The target is mercuric ion binding protein from Acetobacteraceae.

Target sequence: MKPITRLAAALGLVLATGTMASAAEQMATLEVQNVSCVTCAPIVKRTLTRVPGVSRVAVTEGNGTATATVTFDTAKADVAALVQATTNAGFPSRAVQ

Starting antibody Fv, numbered sequentially along each chain: VH: QVQLVQSGAEVKKPGSSVKVSCKASGGTFRNFNISWVRQAPGQGLEWMGWIIIIADFTNYAQKFQGRVIITADESSNTAYMELNSLKSEDTAVYYCAKSQPMYDSDTGEYDYVVTAIWGQGTMVTVSS VL: DIVLTQTPLSLPVSLGDQASISCRSSQSLVDSNGNTVLHWYLQKPGQSPKLLIYKVSNRFSGVPDRFSGSGSGTDFTLKISRVEAEDLGVYFCSQDIPFRPITFGAGTKLELK

Computed backbone of the complex, before any changes:
């Protein structure tokens, strides 16, 4: 009867991996409004990049909007801080699932 | 509660420069979007430019191109507007103002921003 | 730049009167999100402008319900149902289409007869 010992070791590694990924970094996707000028998407990207804890930002323009994919350290930032940063900069945003 | 307090009145000669300060208290200064707006005596309001502090990004009204410099210092929570090559027509009250995100109860989101918080104004007089 | 034309430029009233102020825009004030970005400010003597109404008809925090805004397209109206002494001053309309020059109307002075 040794399946629990093998599963416990595998589950231990999976739990540690999941915990490390969750504790280290998270990804959020924002729908961003007011991206209606040639400099707007660069401003959104720079705004999000300068939020403490953000490690990666990718911005894809739509029609007067943008989608921002943000990777951040959950110990330093959360989705609310990302939304607040773009919104205060003149680019209202919301998290999308 | 965010407040904006500006530097005192100034008297300047034509051809000189002025630098007006706008010190913020409350809120998170690096997240602010600050506009500068002036009002000549007996006249309306004229937008000069804005700064998005976190992005270190400025945009100036074309009328002021080459003469205005808008900056911010995060260590002192202070924004600045410098206007160069002053003329008598630059005599005005100069305001700093902050954009405010507004909540829309129908959408449940902050879906727009509007200029809502103003400094007390700084009178700049340009005369020989 | 978007031109905002206010009428009248001076509006003499008695306390308790209704007051109506018009703002006309040279072009549509609907932004890329469908917001109509027309706002109203009151500047009392010796003070900075204060926000009264944003996005045509929304009262800002602390603004009495005797103030109402309406309009669409290029024509907008601010109404005061019963003017009080604290309402005296200069009213400005403003537009702030995102990332374009902000512009203001010339102002309407609400003053006692």
């Amino acid at each position: 009867m040794k399946p629990i010992t093998r599963l416990a070791a595998a589950l231990g590694l999976v739990l540690a991996t999941g915990t490390m990924a969750s504790a280290a970094e998270q990804m959020a996707t924002l729908e961003v409004q007011n991206v209606s000028c040639v400099t707007c998407a660069p401003i959104v990207k720079r705004t999000l990049t300068r939020v403490p804890g953000v490690s990666r930002v990718a911005v894809t323009e739509g029609n007067g909007t943008a989608t921002a994919t943000v990777t951040f350290d959950t110990a330093k930032a959360d989705v609310a801080a990302l939304v607040q940063a773009t919104t205060n900069a003149g680019f209202p945003s919301r998290a999308v699932q | 509660q965010v407040q904006l307090v500006q530097s005192g009145a100034e008297v300047k000669k034509p051809g000189s420069s002025v630098k007006v300060s706008c010190k913020a208290s409350g809120g998170t200064f690096r997240n602010f979007n600050i506009s500068w707006v002036r009002q000549a005596p007996g006249q309306g309001l004229e937008w000069m430019g804005w700064i998005i502090i976190i992005a270190d990004f400025t945009n100036y009204a074309q009328k002021f191109q080459g003469r205005v410099i808008i900056t911010a210092d995060e260590s002192s929570n202070t924004a600045y507007m410098e206007l160069n090559s002053l003329k008598s027509e630059d005599t005005a009250v100069y305001y700093c103002a902050k954009s405010q995100p507004m909540y829309d109860s129908d959408t449940g989101e902050y879906d727009y921003v509007v200029t809502a918080i103003w400094g007390q104004g700084t009178m700049v007089t340009v005369s020989s | 730049d978007i031109v905002l034309t206010q009428t009248p430029l001076s509006l003499p009233v008695s306390l308790g009167d209704q007051a109506s102020i018009s703002c006309r825009s040279s072009q549509s004030l609907v932004d890329s999100n469908g917001n109509t970005v027309l706002h109203w400010y009151l500047q009392k003597p010796g003070q900075s402008p204060k926000l009264l109404i944003y996005k045509v008809s929304n009262r800002f925090s602390g603004v009495p319900d005797r103030f109402s805004g309406s309009g669409s397209g290029t024509d907008f109206t601010l109404k005061i149902s019963r003017v009080e002494a604290e309402d005296l001053g200069v009213y400005f309309c403003s537009q702030d289409i995102p990332f374009r020059p902000i512009t203001f109307g010339a102002g309407t002075k609400l003053e006692l007869k």

Every structure and binding outcome here is a computed prediction, and none is measured.

## Variant 1: heavy-chain 54

Up, down, or flat: how does I to V at heavy-chain position 54 affect binding?

Prediction: Down, by a lot. In CDR-H2, I54 rests against target T47, R50 and V51, and its backbone hydrogen-bonds to R50. Valine, one carbon smaller, keeps all of this except the V51 contact. The site may need more hydrophobic bulk than valine supplies. The starting design remains the current lead.

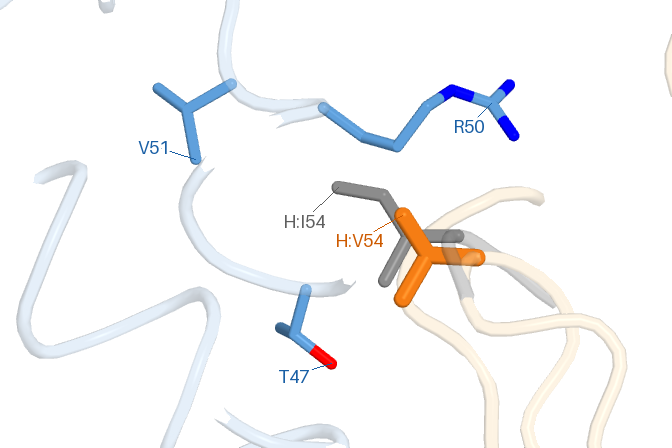
I to V at heavy-chain position 54, with the old side chain gray, the new one orange, and target T47, R50 and V51 blue. Only one of the repeated predictions is pictured each time, with dashes for its possible hydrogen bonds; only those that persist from model to model count as bonds in the text.

## Variant 2: heavy-chain 54 again

Quick check on I to F at heavy-chain position 54: gain, loss, or wash?

Prediction: Gain. F54 keeps isoleucine's contacts with target T47, R50 and V51. Elsewhere, heavy-chain Y110 now meets target T87 and P92, and heavy-chain Y112 hydrogen-bonds to the target N88 backbone. Heavy-chain R30 loses both a hydrogen bond and a like-charge approach to target R50, and heavy-chain A55 stops packing against target R46. The larger ring may help by shifting how the loops sit. This becomes the current lead.

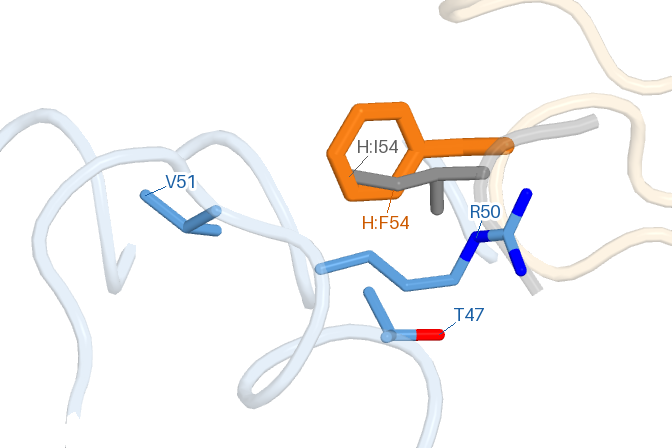
I to F at heavy-chain position 54, beside target T47, R50 and V51.

## Variant 3: loops of both chains

How is recognition affected by heavy-chain N to L at position 31 and Y to S at 112, with light-chain N to Y at 33 and F to S at 99?

Prediction: Recognition suffers badly. Heavy-chain L31 only grazes target N88, and heavy-chain S112 loses the tyrosine's hold on target N88 and G90. Light-chain S99 trades packing against target C37, C40, G90 and F91 for a hydrogen bond to the N34 backbone. Light-chain Y33 gives up its bond to target N34 but reaches P92, S93 and R94. Removing two aromatic side chains plausibly outweighs the new contacts, though no substitution is isolated. The current lead stays.

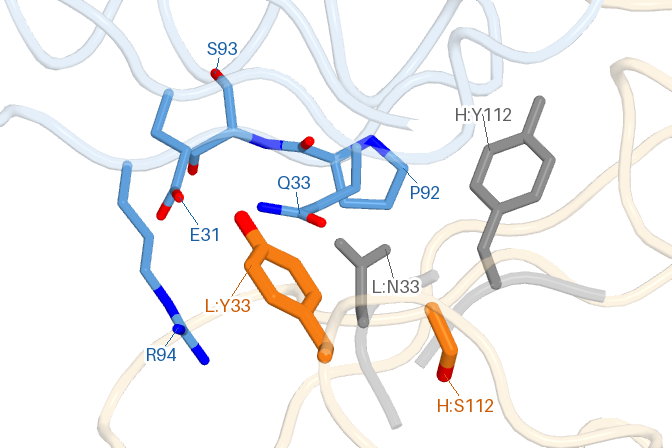
N to Y at light-chain 33 and Y to S at heavy-chain 112, with the old binder overlaid on the new pose near target Q33, P92, S93 and R94.

## Variant 4: light-chain 37

Is V to A at light-chain position 37 a help, a hindrance, or neither?

Prediction: A hindrance. Neither side chain makes lasting contact with the target from this CDR-L1 position. However, heavy-chain Y110 leaves target T87 and P92, and heavy-chain Y112 loses its bond to target N88, suggesting an indirect effect on CDR-H3. The substitution is not kept.

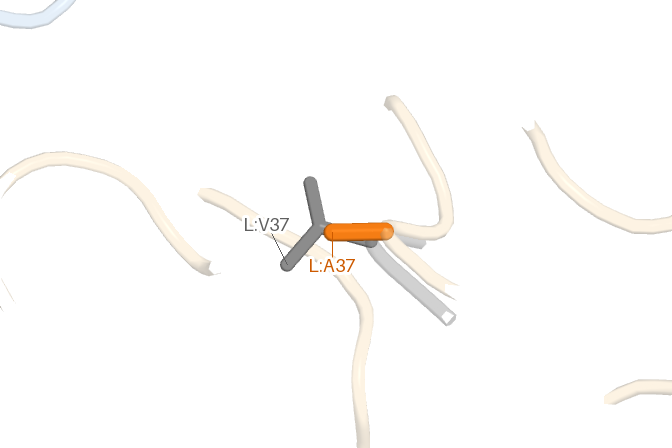
V to A at light-chain position 37, with no target residue near enough to draw.

## Variant 5: across the heavy-chain loops

What is the expected outcome of heavy-chain I to L at position 34, F to I at 54, S to P at 105 and E to F at 109?

Prediction: Probably improved binding. F109 in CDR-H3 lies against target R94, where glutamate makes no stable contact. L34 and P105 stay off the target, and I54 holds target T47 and R50 without V51. Heavy-chain R30, A55 and P101 gain contacts with target R50, R46 and N88 respectively, while heavy-chain Y110 and Y112 lose those gained in variant 2. An aromatic ring suits arginine's flat, charged end, so F109 may contribute, but the credit belongs to the group. All four enter the current lead.

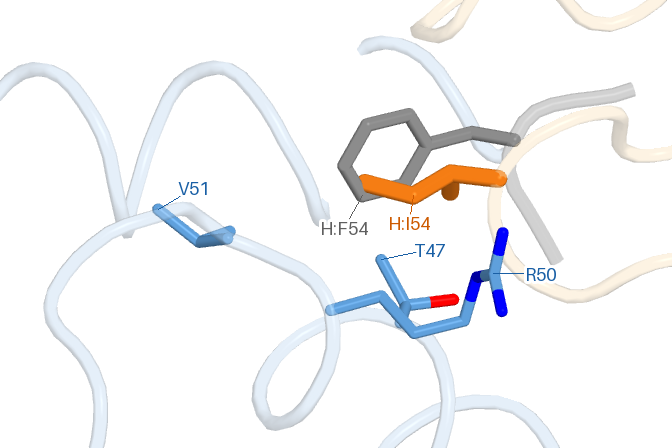
F to I at heavy-chain position 54, beside target T47, R50 and V51.

## Variant 6: light-chain 99

What is the impact of F to I at light-chain position 99 on binding strength?

Prediction: Binding strength is essentially unaffected. In CDR-L3, isoleucine covers target C37, C40 and F91 as phenylalanine does, and adds G90. Heavy-chain R30 gains target P52, while heavy-chain V113 loses target T87. This nonpolar patch seems to accept a bulky hydrophobic side chain with or without a ring. The current lead keeps phenylalanine.

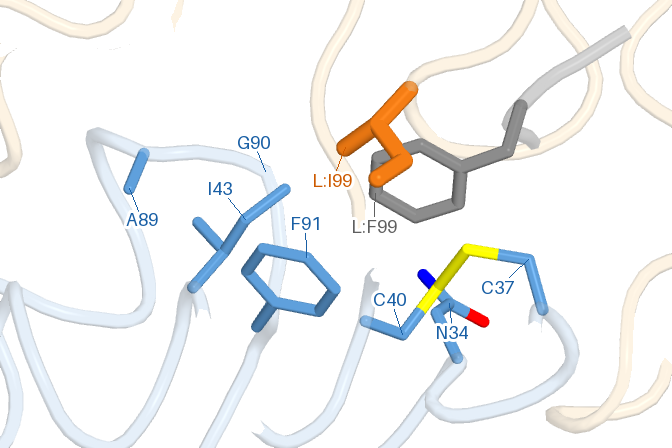
F to I at light-chain position 99, near target C37, C40, G90 and F91.

## Variant 7: heavy-chain 34, 99 and 109

Up, down, or flat: how do heavy-chain L to I at position 34, S to R at 99 and F to S at 109 affect binding?

Prediction: Down. S109 loses the ring's contact with target R94, while positions 34 and 99 have no regular target partner before or after. Heavy-chain N33 stops packing against target A89, and heavy-chain R30 swaps its bond to target R50 for contact with P52. The missing ring is a plausible but unproven cause. The current lead stands.

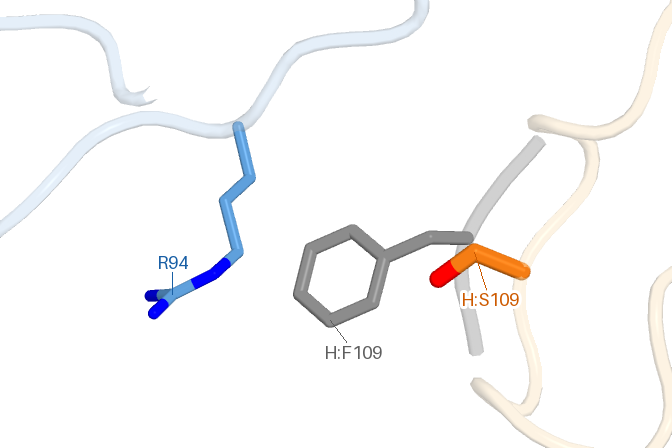
F to S at heavy-chain position 109, beside target R94.

## Variant 8: heavy-chain 31

Quick check on N to S at heavy-chain position 31: gain, loss, or wash?

Prediction: Wash. Both small polar side chains sit against target N88 from CDR-H1, so this contact apparently does not require the amide. The current lead keeps asparagine.

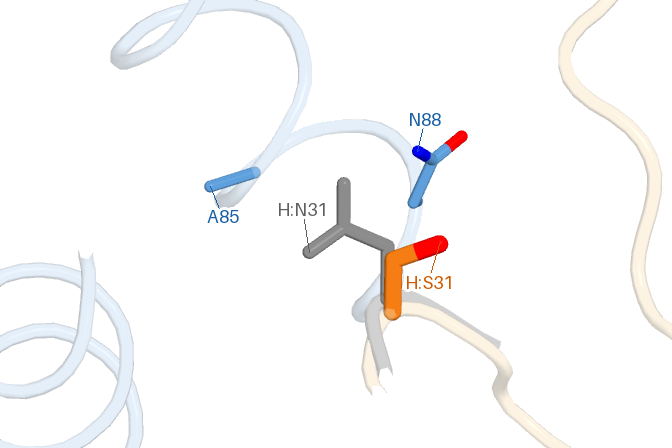
N to S at heavy-chain position 31, near target A85 and N88.

## Variant 9: heavy-chain 57 and 109, light-chain 98

How is recognition affected by heavy-chain F to T at position 57 and F to G at 109, with light-chain P to R at 98?

Prediction: Recognition suffers greatly. Heavy-chain F57 spans T39 and I43 on a target helix, whereas threonine reaches only I43. Heavy-chain G109 has no side chain to offer target R94. Light-chain R98 replaces proline's packing against target N34 with a hydrogen bond to S36, which probably cannot repay the combined loss of packing. None is carried forward.

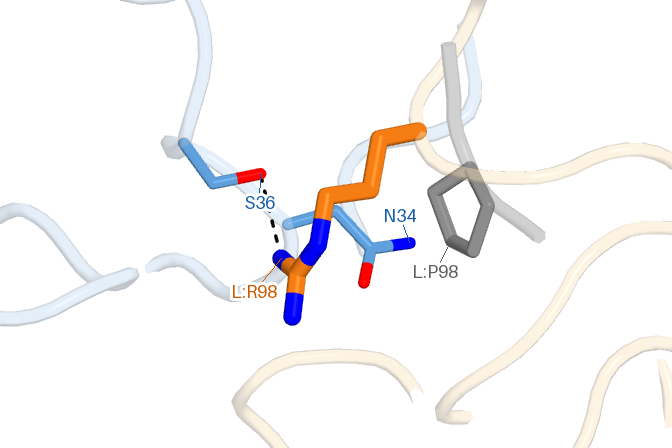
P to R at light-chain position 98, near target N34 and S36.

## Variant 10: four loop positions

Are heavy-chain N to S at position 33, D to Y at 56 and Y to I at 112, with light-chain F to T at 99, a help, a hindrance, or neither?

Prediction: A hindrance. Heavy-chain S33 bonds to the backbone of target N88 instead of A89 and loses the A89 packing, while heavy-chain N31 leaves target N88. Light-chain T99 retains target C37 and C40 but not F91. Heavy-chain Y56 adds packing against target R46 and R50 and a bond to R50, and heavy-chain 112 still only brushes target P92. The losses from target N88 to F91 may outweigh the tyrosine's additions. The current lead is unchanged.

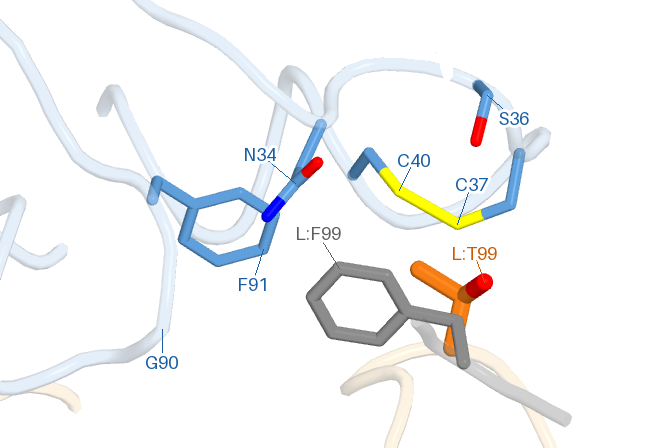
F to T at light-chain position 99, near target C37, C40, G90 and F91.

## Variant 11: CDR-H2, CDR-H3 and CDR-L1

What is the expected outcome of heavy-chain I to R at position 52, D to P at 111 and V to A at 113, with light-chain N to R at 33?

Prediction: Probably much diminished binding. The antibody cannot be placed reliably, so the new contacts are unknown. In the current lead, heavy-chain I52 meets target A89, heavy-chain V113 meets target T87 and G90, and light-chain N33 engages target Q33 and N34. Heavy-chain D111 only skims the surface. Long, charged arginines may fit poorly, alanine may lose packing, and proline may distort CDR-H3. The set is dropped.

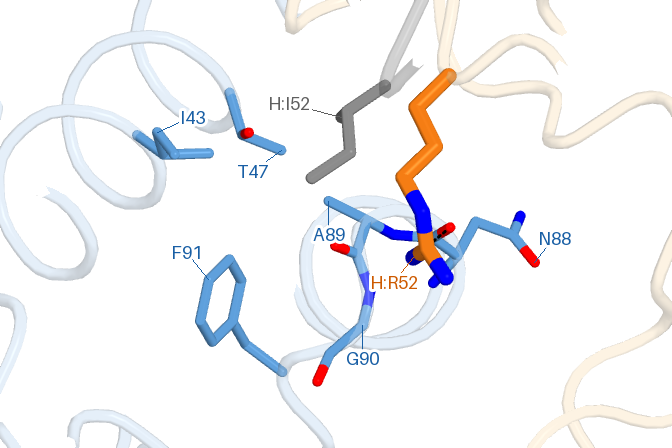
I to R at heavy-chain position 52, with target I43, T47, A89 and F91.

## Variant 12: within CDR-H3

What is the impact on binding strength of heavy-chain S to F at position 99, F to S at 109 and D to S at 111?

Prediction: Binding strength decreases sharply. Heavy-chain F99 reaches target G90, but heavy-chain S109 abandons target R94, and heavy-chain S111 loses faint contact with target P92 and R94. Among other shifts, heavy-chain Y110 replaces V113 against target T87, and light-chain N33 slips off target Q33. The loop appears to rearrange, and the new ring does not seem to compensate. The current lead holds.

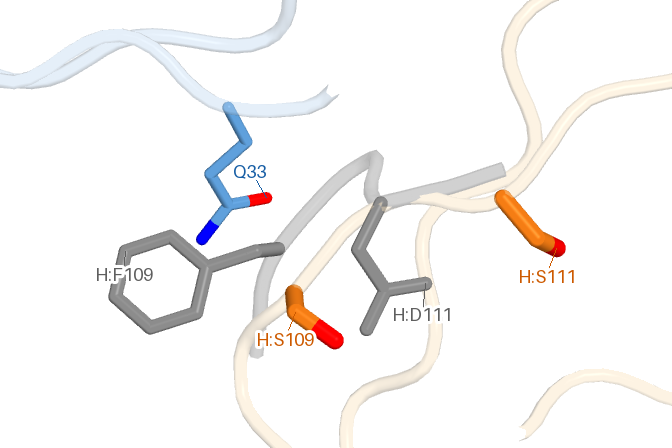
F to S at heavy-chain 109 and D to S at 111, with the old binder overlaid on the new pose near target Q33.

## Variant 13: heavy-chain 99 and 104, light-chain 37

Up, down, or flat: how do heavy-chain S to R at position 99 and D to N at 104, with light-chain V to A at 37, affect binding?

Prediction: Up. None of these positions touches the target consistently, before or after. Heavy-chain N31 gains target A85, heavy-chain F109 gains target S93, and heavy-chain R30 trades its bond to target R50 for contact with P52. The effect is presumably indirect, and the contacts do not reveal which substitution drives it.

Context seems to matter: light-chain A37 hurts in variant 4, but the contacts lost there are already absent here, and heavy-chain R99 now accompanies F109, unlike in variant 7. All three join the current lead.

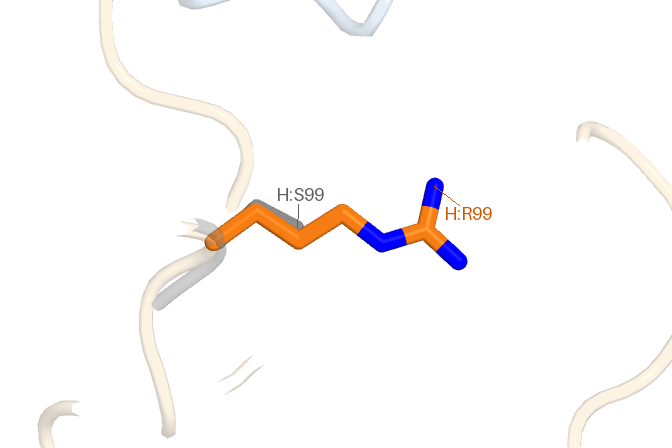
S to R at heavy-chain position 99, with no target residue near enough to draw.

## Variant 14: heavy-chain 33 and 101, light-chain 32

Quick check on heavy-chain N to F at position 33 and P to F at 101, with light-chain S to T at 32: gain, loss, or wash?

Prediction: Loss, and a large one. Heavy-chain F33 touches target A89 and G90 but cannot make asparagine's hydrogen bond to the A89 backbone. Heavy-chain F101 keeps proline's partners, target T87 and N88, and light-chain T32 firms up a faint contact with target S36. Heavy-chain E74 gains a salt bridge to target R50, while contacts with target V51, P52 and A85 disappear. The lost bond and added bulk may both contribute. The current lead stays.

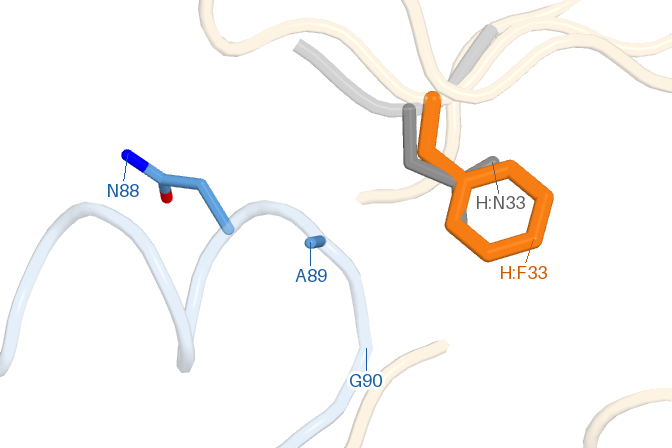
N to F at heavy-chain position 33, near target N88, A89 and G90.

## Variant 15: heavy-chain 55, light-chain 32 and 99

How is recognition affected by heavy-chain A to E at position 55, with light-chain S to T at 32 and F to I at 99?

Prediction: Recognition suffers severely. No trustworthy bound arrangement emerges. In the current lead, heavy-chain A55 tucks against target R46, with backbone hydrogen bonds to R46 and R50, and glutamate may be too large despite its complementary charge. Light-chain I99 is neutral alone in variant 6, but light-chain T32 appears only in large losses and could share the blame. None is kept.

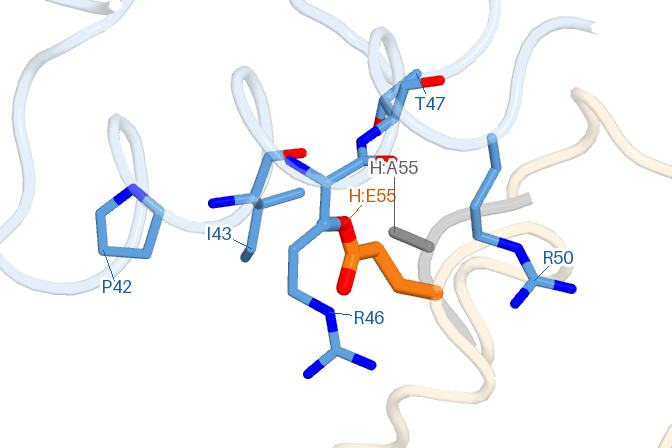
A to E at heavy-chain position 55, with target I43, R46, T47 and R50.

## What the predictions favor

The best design is variant 13, predicted to bind far better than the start. It carries heavy-chain L34, R99, N104, P105 and F109, and light-chain A37.

Final sequence: VH: QVQLVQSGAEVKKPGSSVKVSCKASGGTFRNFNLSWVRQAPGQGLEWMGWIIIIADFTNYAQKFQGRVIITADESSNTAYMELNSLKSEDTAVYYCAKRQPMYNPDTGFYDYVVTAIWGQGTMVTVSS VL: DIVLTQTPLSLPVSLGDQASISCRSSQSLVDSNGNTALHWYLQKPGQSPKLLIYKVSNRFSGVPDRFSGSGSGTDFTLKISRVEAEDLGVYFCSQDIPFRPITFGAGTKLELK

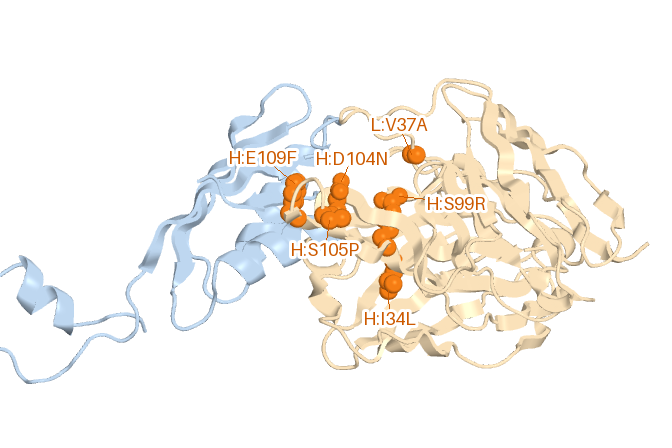
The final complex, with the target pale blue, the binder pale orange, and side chains that differ from the start as orange spheres.

Along the target stretch from T39 to V51, the predictions favor a hydrophobic CDR-H2: isoleucine or phenylalanine, rather than valine, at heavy-chain 54 and, judging from grouped substitutions, a small A55 and an aromatic F57. The patch of target C37, C40 and F91 suits a large hydrophobic residue at light-chain 99, either F or I.

Along target T87 to R94, the favored heavy chain offers a small polar residue at 31, a hydrogen-bonding N33, nonpolar I52, P101 and V113, and a ring at 109. Light-chain N33 and P98 cover target Q33 and N34. Most of these preferences rest on combined substitutions, and residues without target contact also matter, in ways that seem to depend on the rest of the design.

The predictions argue against shrinking heavy-chain F57, heavy-chain F109 or light-chain F99 to small or polar residues, and against bulky or charged replacements at heavy-chain 33, 52 and 55. A new hydrogen bond or salt bridge is not expected to make up reliably for lost packing.